User: The target is a bacterial multidrug DMT transporter permease.

Target sequence: MAVEIKYVVVRGGVEKMTFASKKEADAYDKLLDTADELMTLLAGAPIELAPEQQESLAFYLAEQRDVLQTLLRGGKVQAGTKEEEASAAKRKEKPLKQVA

Starting binder sequence: SARASFLRELAEAPGLSDEQKKIIRQFMMYAASKAQRGDIEALDRALREVGKKYPPAYDVAKKFVEEVKEEIEAARQ

Predicted structure:
């Protein structure tokens, strides 16, 4: 007889999911923590969201954590093929132009 | 798309509460995201757990897993 160990992620008394690996369970639990913090952040946004839409968006942003970190550090989400010159061409610093 | 079809079909699946559908939706989206970043087996693990806990969702989730795998293969071309 083999021993099976299962890890259940429970939030507020609700079973969210079961994992065979503690590592995966911990990662999912941390993801849900991040999503909860994003719910707080989104509550301050100047946009009307139904509670379920806000929850879905928070969860999506939590999933995209690495992409978001890259973007916030000034990186790019998309890797272009003509890398160096394309990046240099994006050096768009144009002086503000007087407009009538 | 695989995600849009999954959401629609899961919403119509009998034998599941709204809370159960939400849990399944979030979990399968998580698995799809991991698969798109290289952990293809996350979809299979997620399907197995969903099938155990929520048998009425198995067929819908299996179809989603197959479609996401096809999208990932197509994107590698």

Advisor: The structures and binding changes discussed here are all computed predictions, not lab measurements.

User: Does binding get worse or better with the binder mutation K34L?

Advisor: Most likely neither. Position 34, on helix 2, has no steady target contact as lysine or leucine. A few contacts disappear elsewhere, including binder E19's salt bridge with target K16, at no clear predicted cost. The starting binder remains the parent sequence.

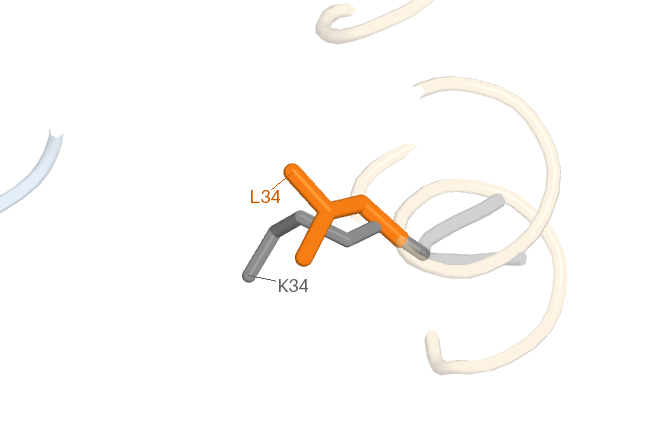
Binder mutation K34L, with the old side chain gray and the new one orange; target residues, blue in close-ups, are too distant to appear here. Dashes in these pictures mark polar contacts in a single prediction; the text counts only contacts that most of the models share.

User: Pick the word for the Y30L/S33T/E49L variant's binding: stronger or weaker?

Advisor: Weaker, by prediction. In the parent sequence, Y30 on helix 2 rests against target Y28, L31 and F59, while binder S33 hydrogen-bonds to target E63. Binder E49, on helix 3, grazes target M17 and T18. The variant cannot be placed reliably on the target, and no single mutation can take the blame.

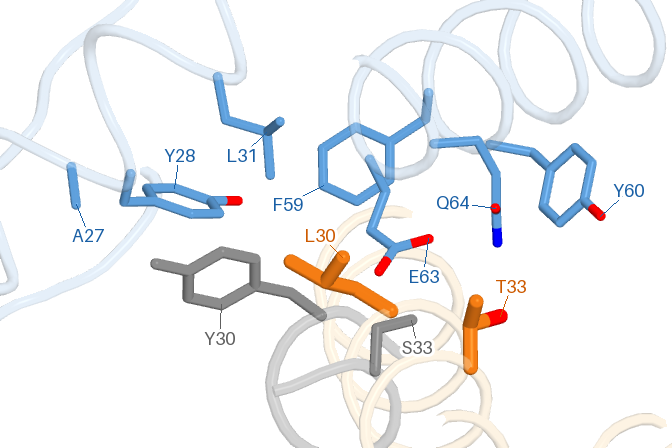
Y30L and S33T, with target residues including Y28, L31, F59 and E63.

User: Can the E49F variant out-bind the parent sequence?

Advisor: No, it is predicted to fall short. The glutamate only brushes M17 and T18 on a target strand. A bulky, nonpolar ring may fit poorly there, but the variant's position is too uncertain to show that.

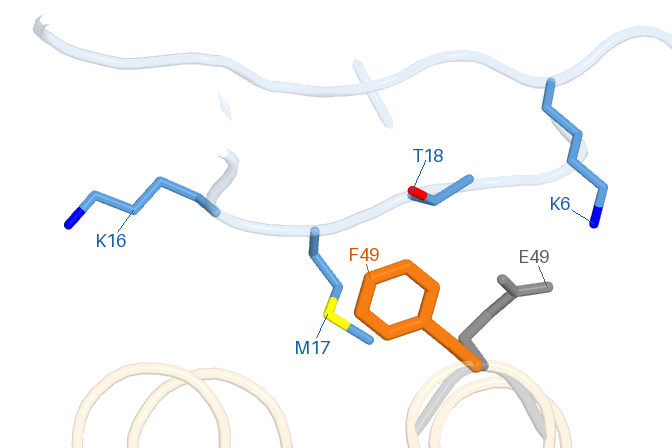
E49F overlaid on the parent's pose, near target K6, K16, M17 and T18.

User: Does binding get worse or better with M29G/E49P?

Advisor: Worse, most likely. Binder M29, on helix 2, only skims target E63, and binder E49 is similarly peripheral. No dependable binding arrangement emerges for the variant. Glycine and proline both tend to destabilize helices, so the cost may lie in the binder's fold.

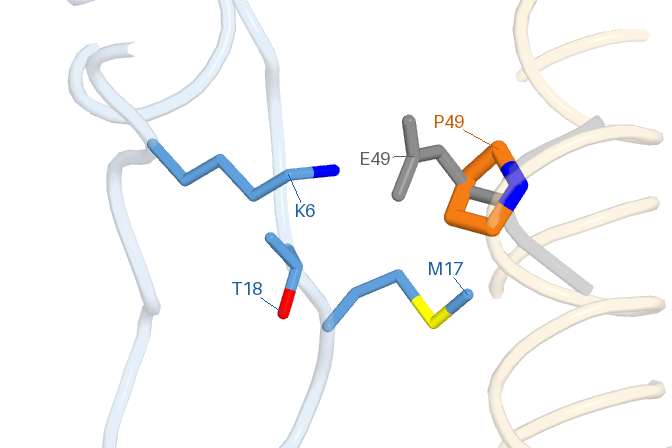
E49P overlaid on the parent's pose, near target K6, M17 and T18.

User: Stronger or weaker with S33N?

Advisor: Neither; predicted binding is about equal. Asparagine on helix 2 touches target E63 and hydrogen-bonds to it, just as serine does. Either small polar side chain appears to serve, and the parent sequence keeps serine.

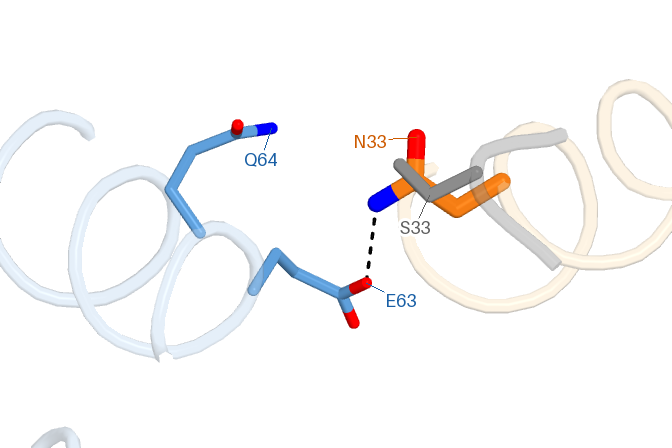
S33N beside target E63 and Q64.

User: Can Y30I out-bind the parent sequence?

Advisor: No, it is expected to bind less well. The tyrosine lies against target Y28, L31 and F59 and makes a hydrogen bond with target E63 that involves the backbone. With isoleucine, the binder has no convincing placement. This single mutation suggests that a hydrophobic side chain is not enough, and that the patch needs tyrosine's reach or flat ring.

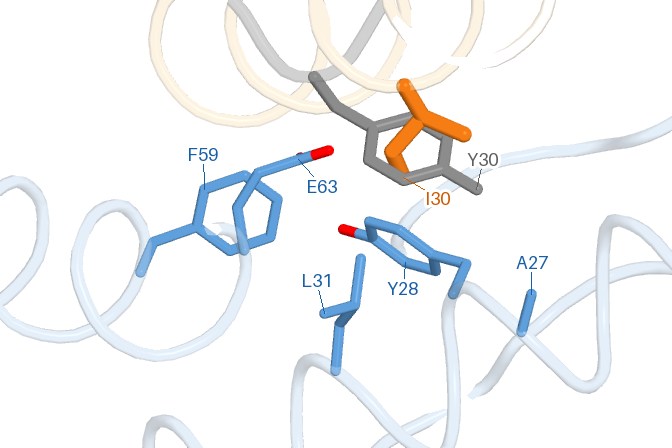
Y30I among target A27, Y28, L31, F59 and E63.

User: Is binding worse or better with R25Y/S33K/K53A?

Advisor: Worse, most likely. On the parent's helix 2, R25 grazes target S56 and S33 hydrogen-bonds to target E63. On helix 3, K53 forms a salt bridge with target E15 and leans on target M17. Alanine cannot keep that bridge, but the variant's contacts are uncertain, and any of the three mutations could contribute.

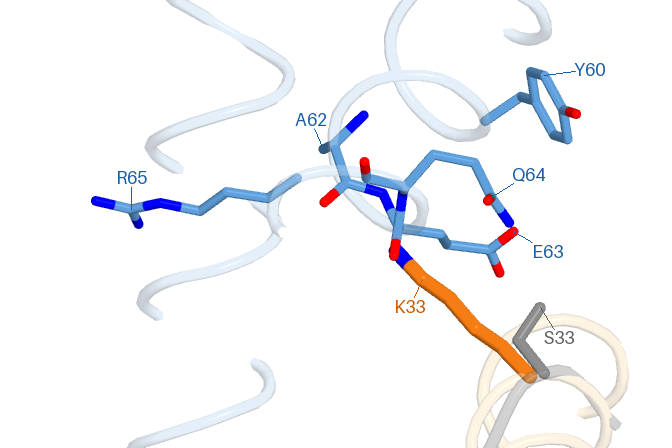
S33K overlaid on the parent's pose, near target residues including Y60, E63 and Q64.

User: Which word fits E19F/F27I: stronger or weaker?

Advisor: Weaker, the prediction says. Both sites are on helix 2, where E19 pairs with target K16 and F27 sits against target M17, F19 and Y28. The variant removes a charge and reshapes a hydrophobic contact. Without a trustworthy pose or separate variants, their effects cannot be told apart.

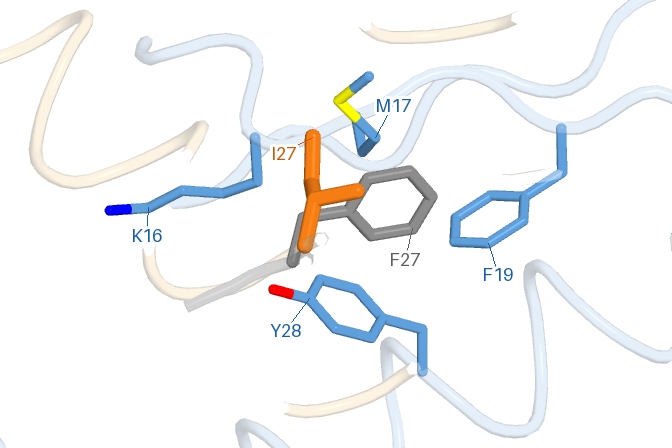
F27I overlaid on the parent's pose, near target K16, M17, F19 and Y28.

User: Can F27G/A31S out-bind the parent sequence?

Advisor: Yes, by a large predicted margin. Binder position 27 gives up its ring's contacts with target M17, F19 and Y28, and the glycine backbone hydrogen-bonds to that Y28 instead. Position 31, a turn along helix 2, has no steady contact before or after.

Elsewhere, binder Y30 trades target F59 for F19, binder E19 reaches target V14, and binder E49 hydrogen-bonds to the backbone of target T18. Binder K22 loses its salt bridge with target E55, and binder K53 leaves target M17. Removing the ring may let the helix settle closer, though neither mutation is tested alone. This variant becomes the parent sequence.

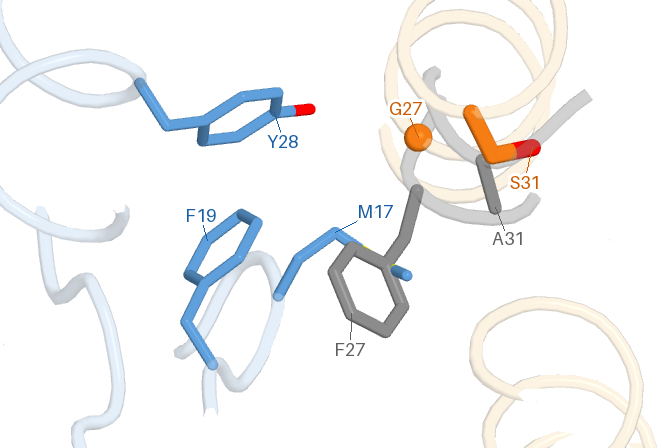
F27G and A31S, with target M17, F19 and Y28.

User: On this new parent sequence, does K34L make binding worse or better?

Advisor: Worse, most likely. Binder K34 now forms a salt bridge with target E24, which leucine hardly reaches. A bridge from binder R3 to target E63 also goes, although some contacts appear elsewhere. The same mutation is neutral in the starting binder, probably because the lysine has no steady partner there.

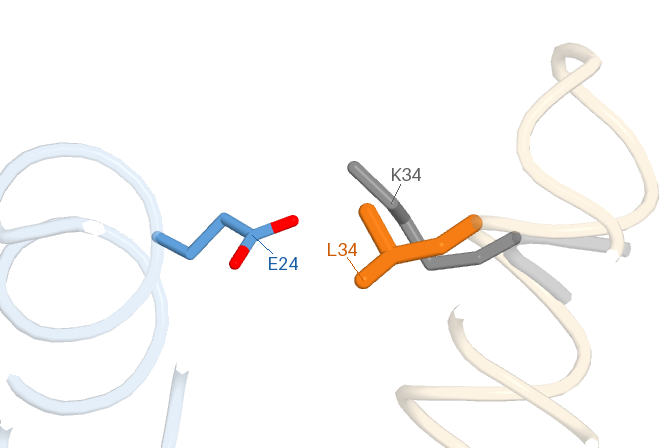
K34L beside target E24.

User: Stronger or weaker with A11R?

Advisor: Stronger, as modelled. Alanine on helix 1 makes no steady contact, whereas the long, positive arginine forms a salt bridge with target E52, a plausible source of the gain. Binder Y30 also regains target F59, while binder R3 loses its bridge to target E63. A11R joins the parent sequence.

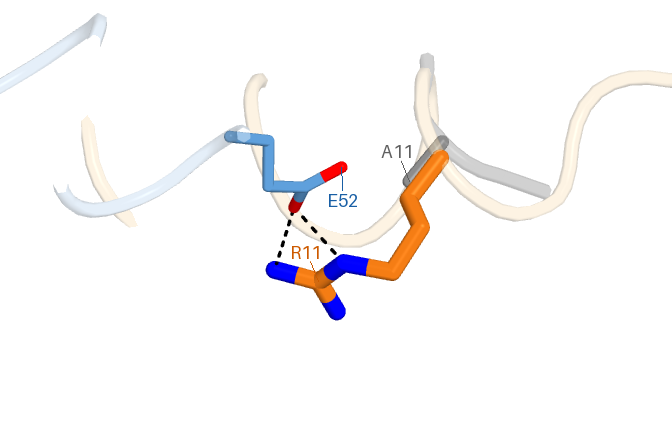
A11R beside target E52.

User: Can K22S/I23T/Q26N out-bind the parent sequence?

Advisor: Yes, it is predicted to. All three helix 2 side chains get smaller. Binder K22 merely rests against target E55, while S22 hydrogen-bonds to it. T23 keeps isoleucine's contact with target K16 and adds a hydrogen bond. N26 gives up glutamine's contacts with target E55 but stays against target F59.

Binder R25 gains a hydrogen bond to target S56 and binder Y30 reaches target M17, though helix 3 loses some contacts with the strand. Short polar residues may allow a closer fit, but the credit belongs to the set. All three are carried forward.

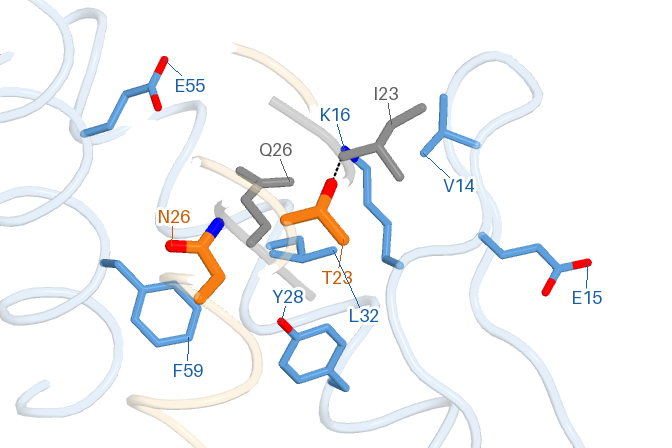
Q26N and I23T, with target residues including K16, E55 and F59.

User: Does binding get worse or better with E19R/Y30S?

Advisor: Much worse, most likely. Binder Y30 now nestles among target M17, F19, Y28, L31 and F59, a patch serine is too small to cover. Binder E19 only brushes target V14 and K16, though arginine could repel that lysine. The variant has no reliable placement. Given Y30I, losing the tyrosine is the likelier cause.

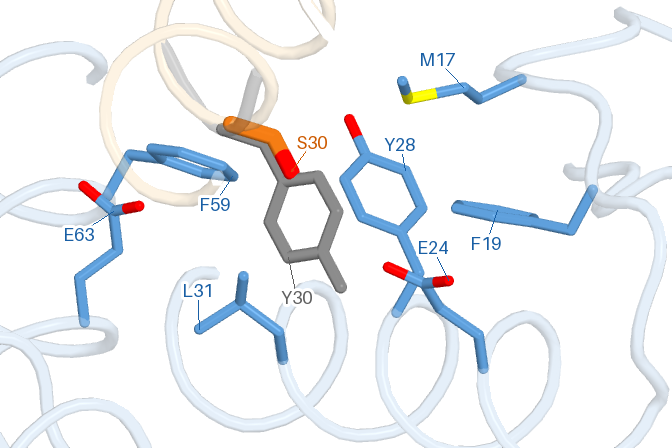
Y30S overlaid on the parent's pose, with target residues including M17, F19, Y28, L31 and F59.

User: Pick the word for R37K/E73A: stronger or weaker?

Advisor: Neither; the two are computed to be about equal. Position 37 on helix 2 and position 73 on helix 4 have no steady target contact in either form, which probably explains the tie despite a few contact changes elsewhere. The parent sequence stays.

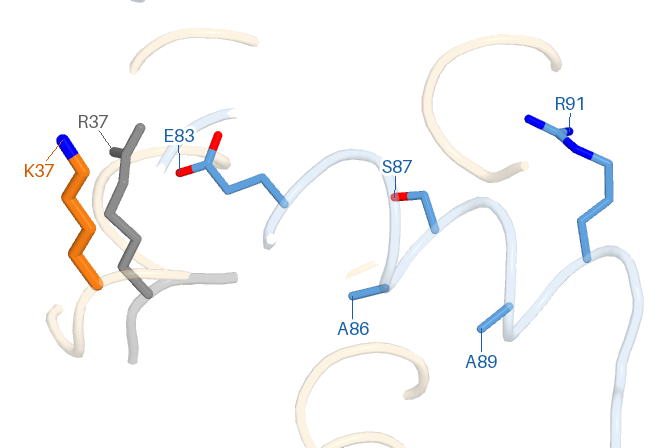
R37K, with target residues including E83, S87 and R91.

User: Can P14E/S33T/E49F out-bind the parent sequence?

Advisor: No, it is predicted to fall far short. Loop position 14 has no steady contact either way, and T33 keeps the hydrogen bond to target E63. F49 spreads along target E15 through T18 but loses glutamate's hydrogen bonds to T18. Binder R11 also loses its close packing with target E52, and binder Y30 leaves target M17. The missing T18 bonds are a reasonable suspect, and E49F alone also fares worse in the starting binder, but this variant does not isolate it.

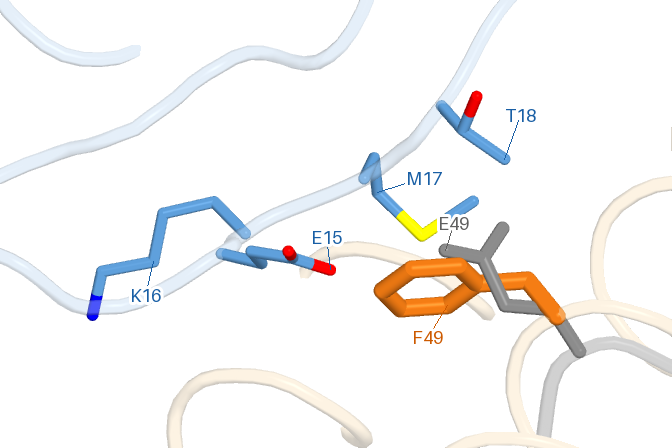
E49F alongside target E15, K16, M17 and T18.

User: Is binding worse or better with R11H/Y30W/S33R?

Advisor: Far worse, most likely. H11 loses arginine's salt bridge with target E52. W30 keeps most of tyrosine's partners, adds target A27 and a hydrogen bond to target E24, and leaves target F59. R33 bonds to the backbone of target E63 in place of serine's hydrogen bond. The whole binder shifts, perhaps to accommodate the larger residues, so the added contacts need not mean a better fit.

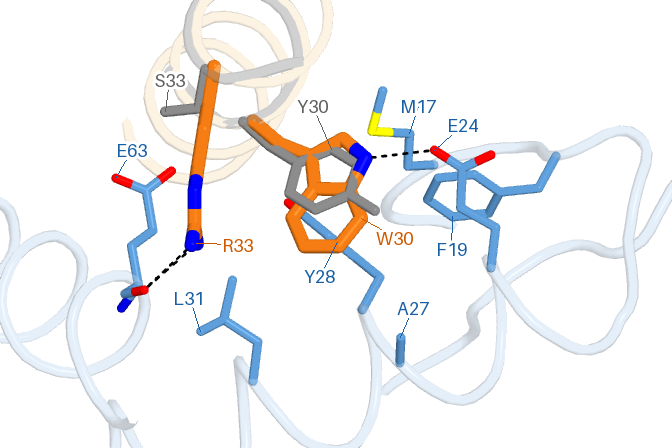
Y30W and S33R, with target residues including F19, E24, Y28 and E63.

User: And S33R alone: stronger or weaker?

Advisor: Much weaker, by prediction. Serine hydrogen-bonds to target E63, whereas arginine only lies against it, forming no salt bridge despite the opposite charge. A new bridge from binder E19 to target K16 does not compensate. Arginine is probably too long for this site.

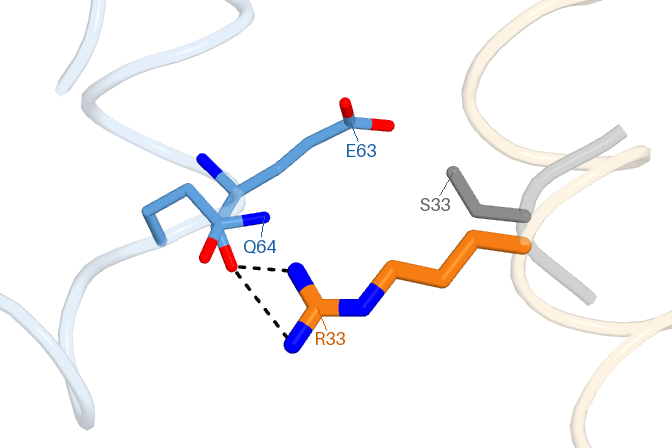
S33R beside target E63 and Q64.

User: Which design comes out best overall?

Advisor: The one carrying A11R/K22S/I23T/Q26N/F27G/A31S. It is predicted to bind far better than the starting binder, and its interface is modelled with confidence.

Final sequence: SARASFLRELREAPGLSDEQKSTIRNGMMYSASKAQRGDIEALDRALREVGKKYPPAYDVAKKFVEEVKEEIEAARQ

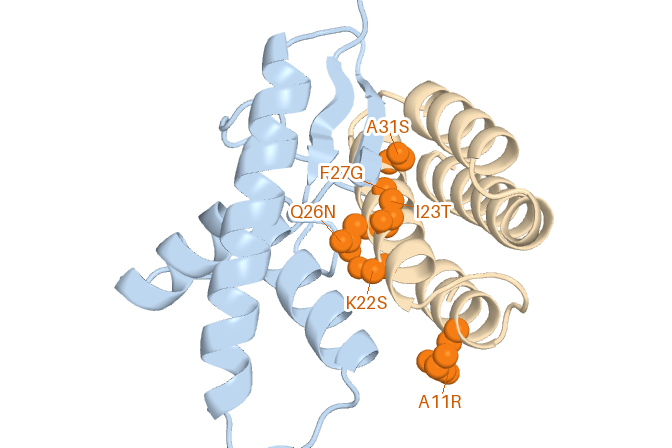
The final complex, with the target pale blue, the binder pale orange and the side chains that differ from the start as orange spheres.

User: What does this target want from a binder?

Advisor: The predictions favor an interface built on helix 2, with tyrosine at binder position 30 covering target M17, F19, Y28, L31 and F59, and binder N26 and M29 also resting on F59. Nearby they favor small residues, supported as sets: G27 with S31, and S22 and T23 with N26. Binder G27, S22 and T23 hydrogen-bond to target Y28, E55 and K16, respectively. Position 33 suits a short polar side chain that bonds to target E63.

Around that core, they favor positive side chains facing the target's glutamates: binder R11, R25, K34 and K53 pair with target E52, E55, E24 and E15, in that order. Binder E49 holds the strand through hydrogen bonds to target T18.

The single mutations argue against isoleucine at 30, arginine at 33, phenylalanine at 49, and leucine at 34 once the lysine's salt bridge exists. More broadly, every variant that replaces binder Y30 or E49 is predicted to bind worse, though most carry other mutations too.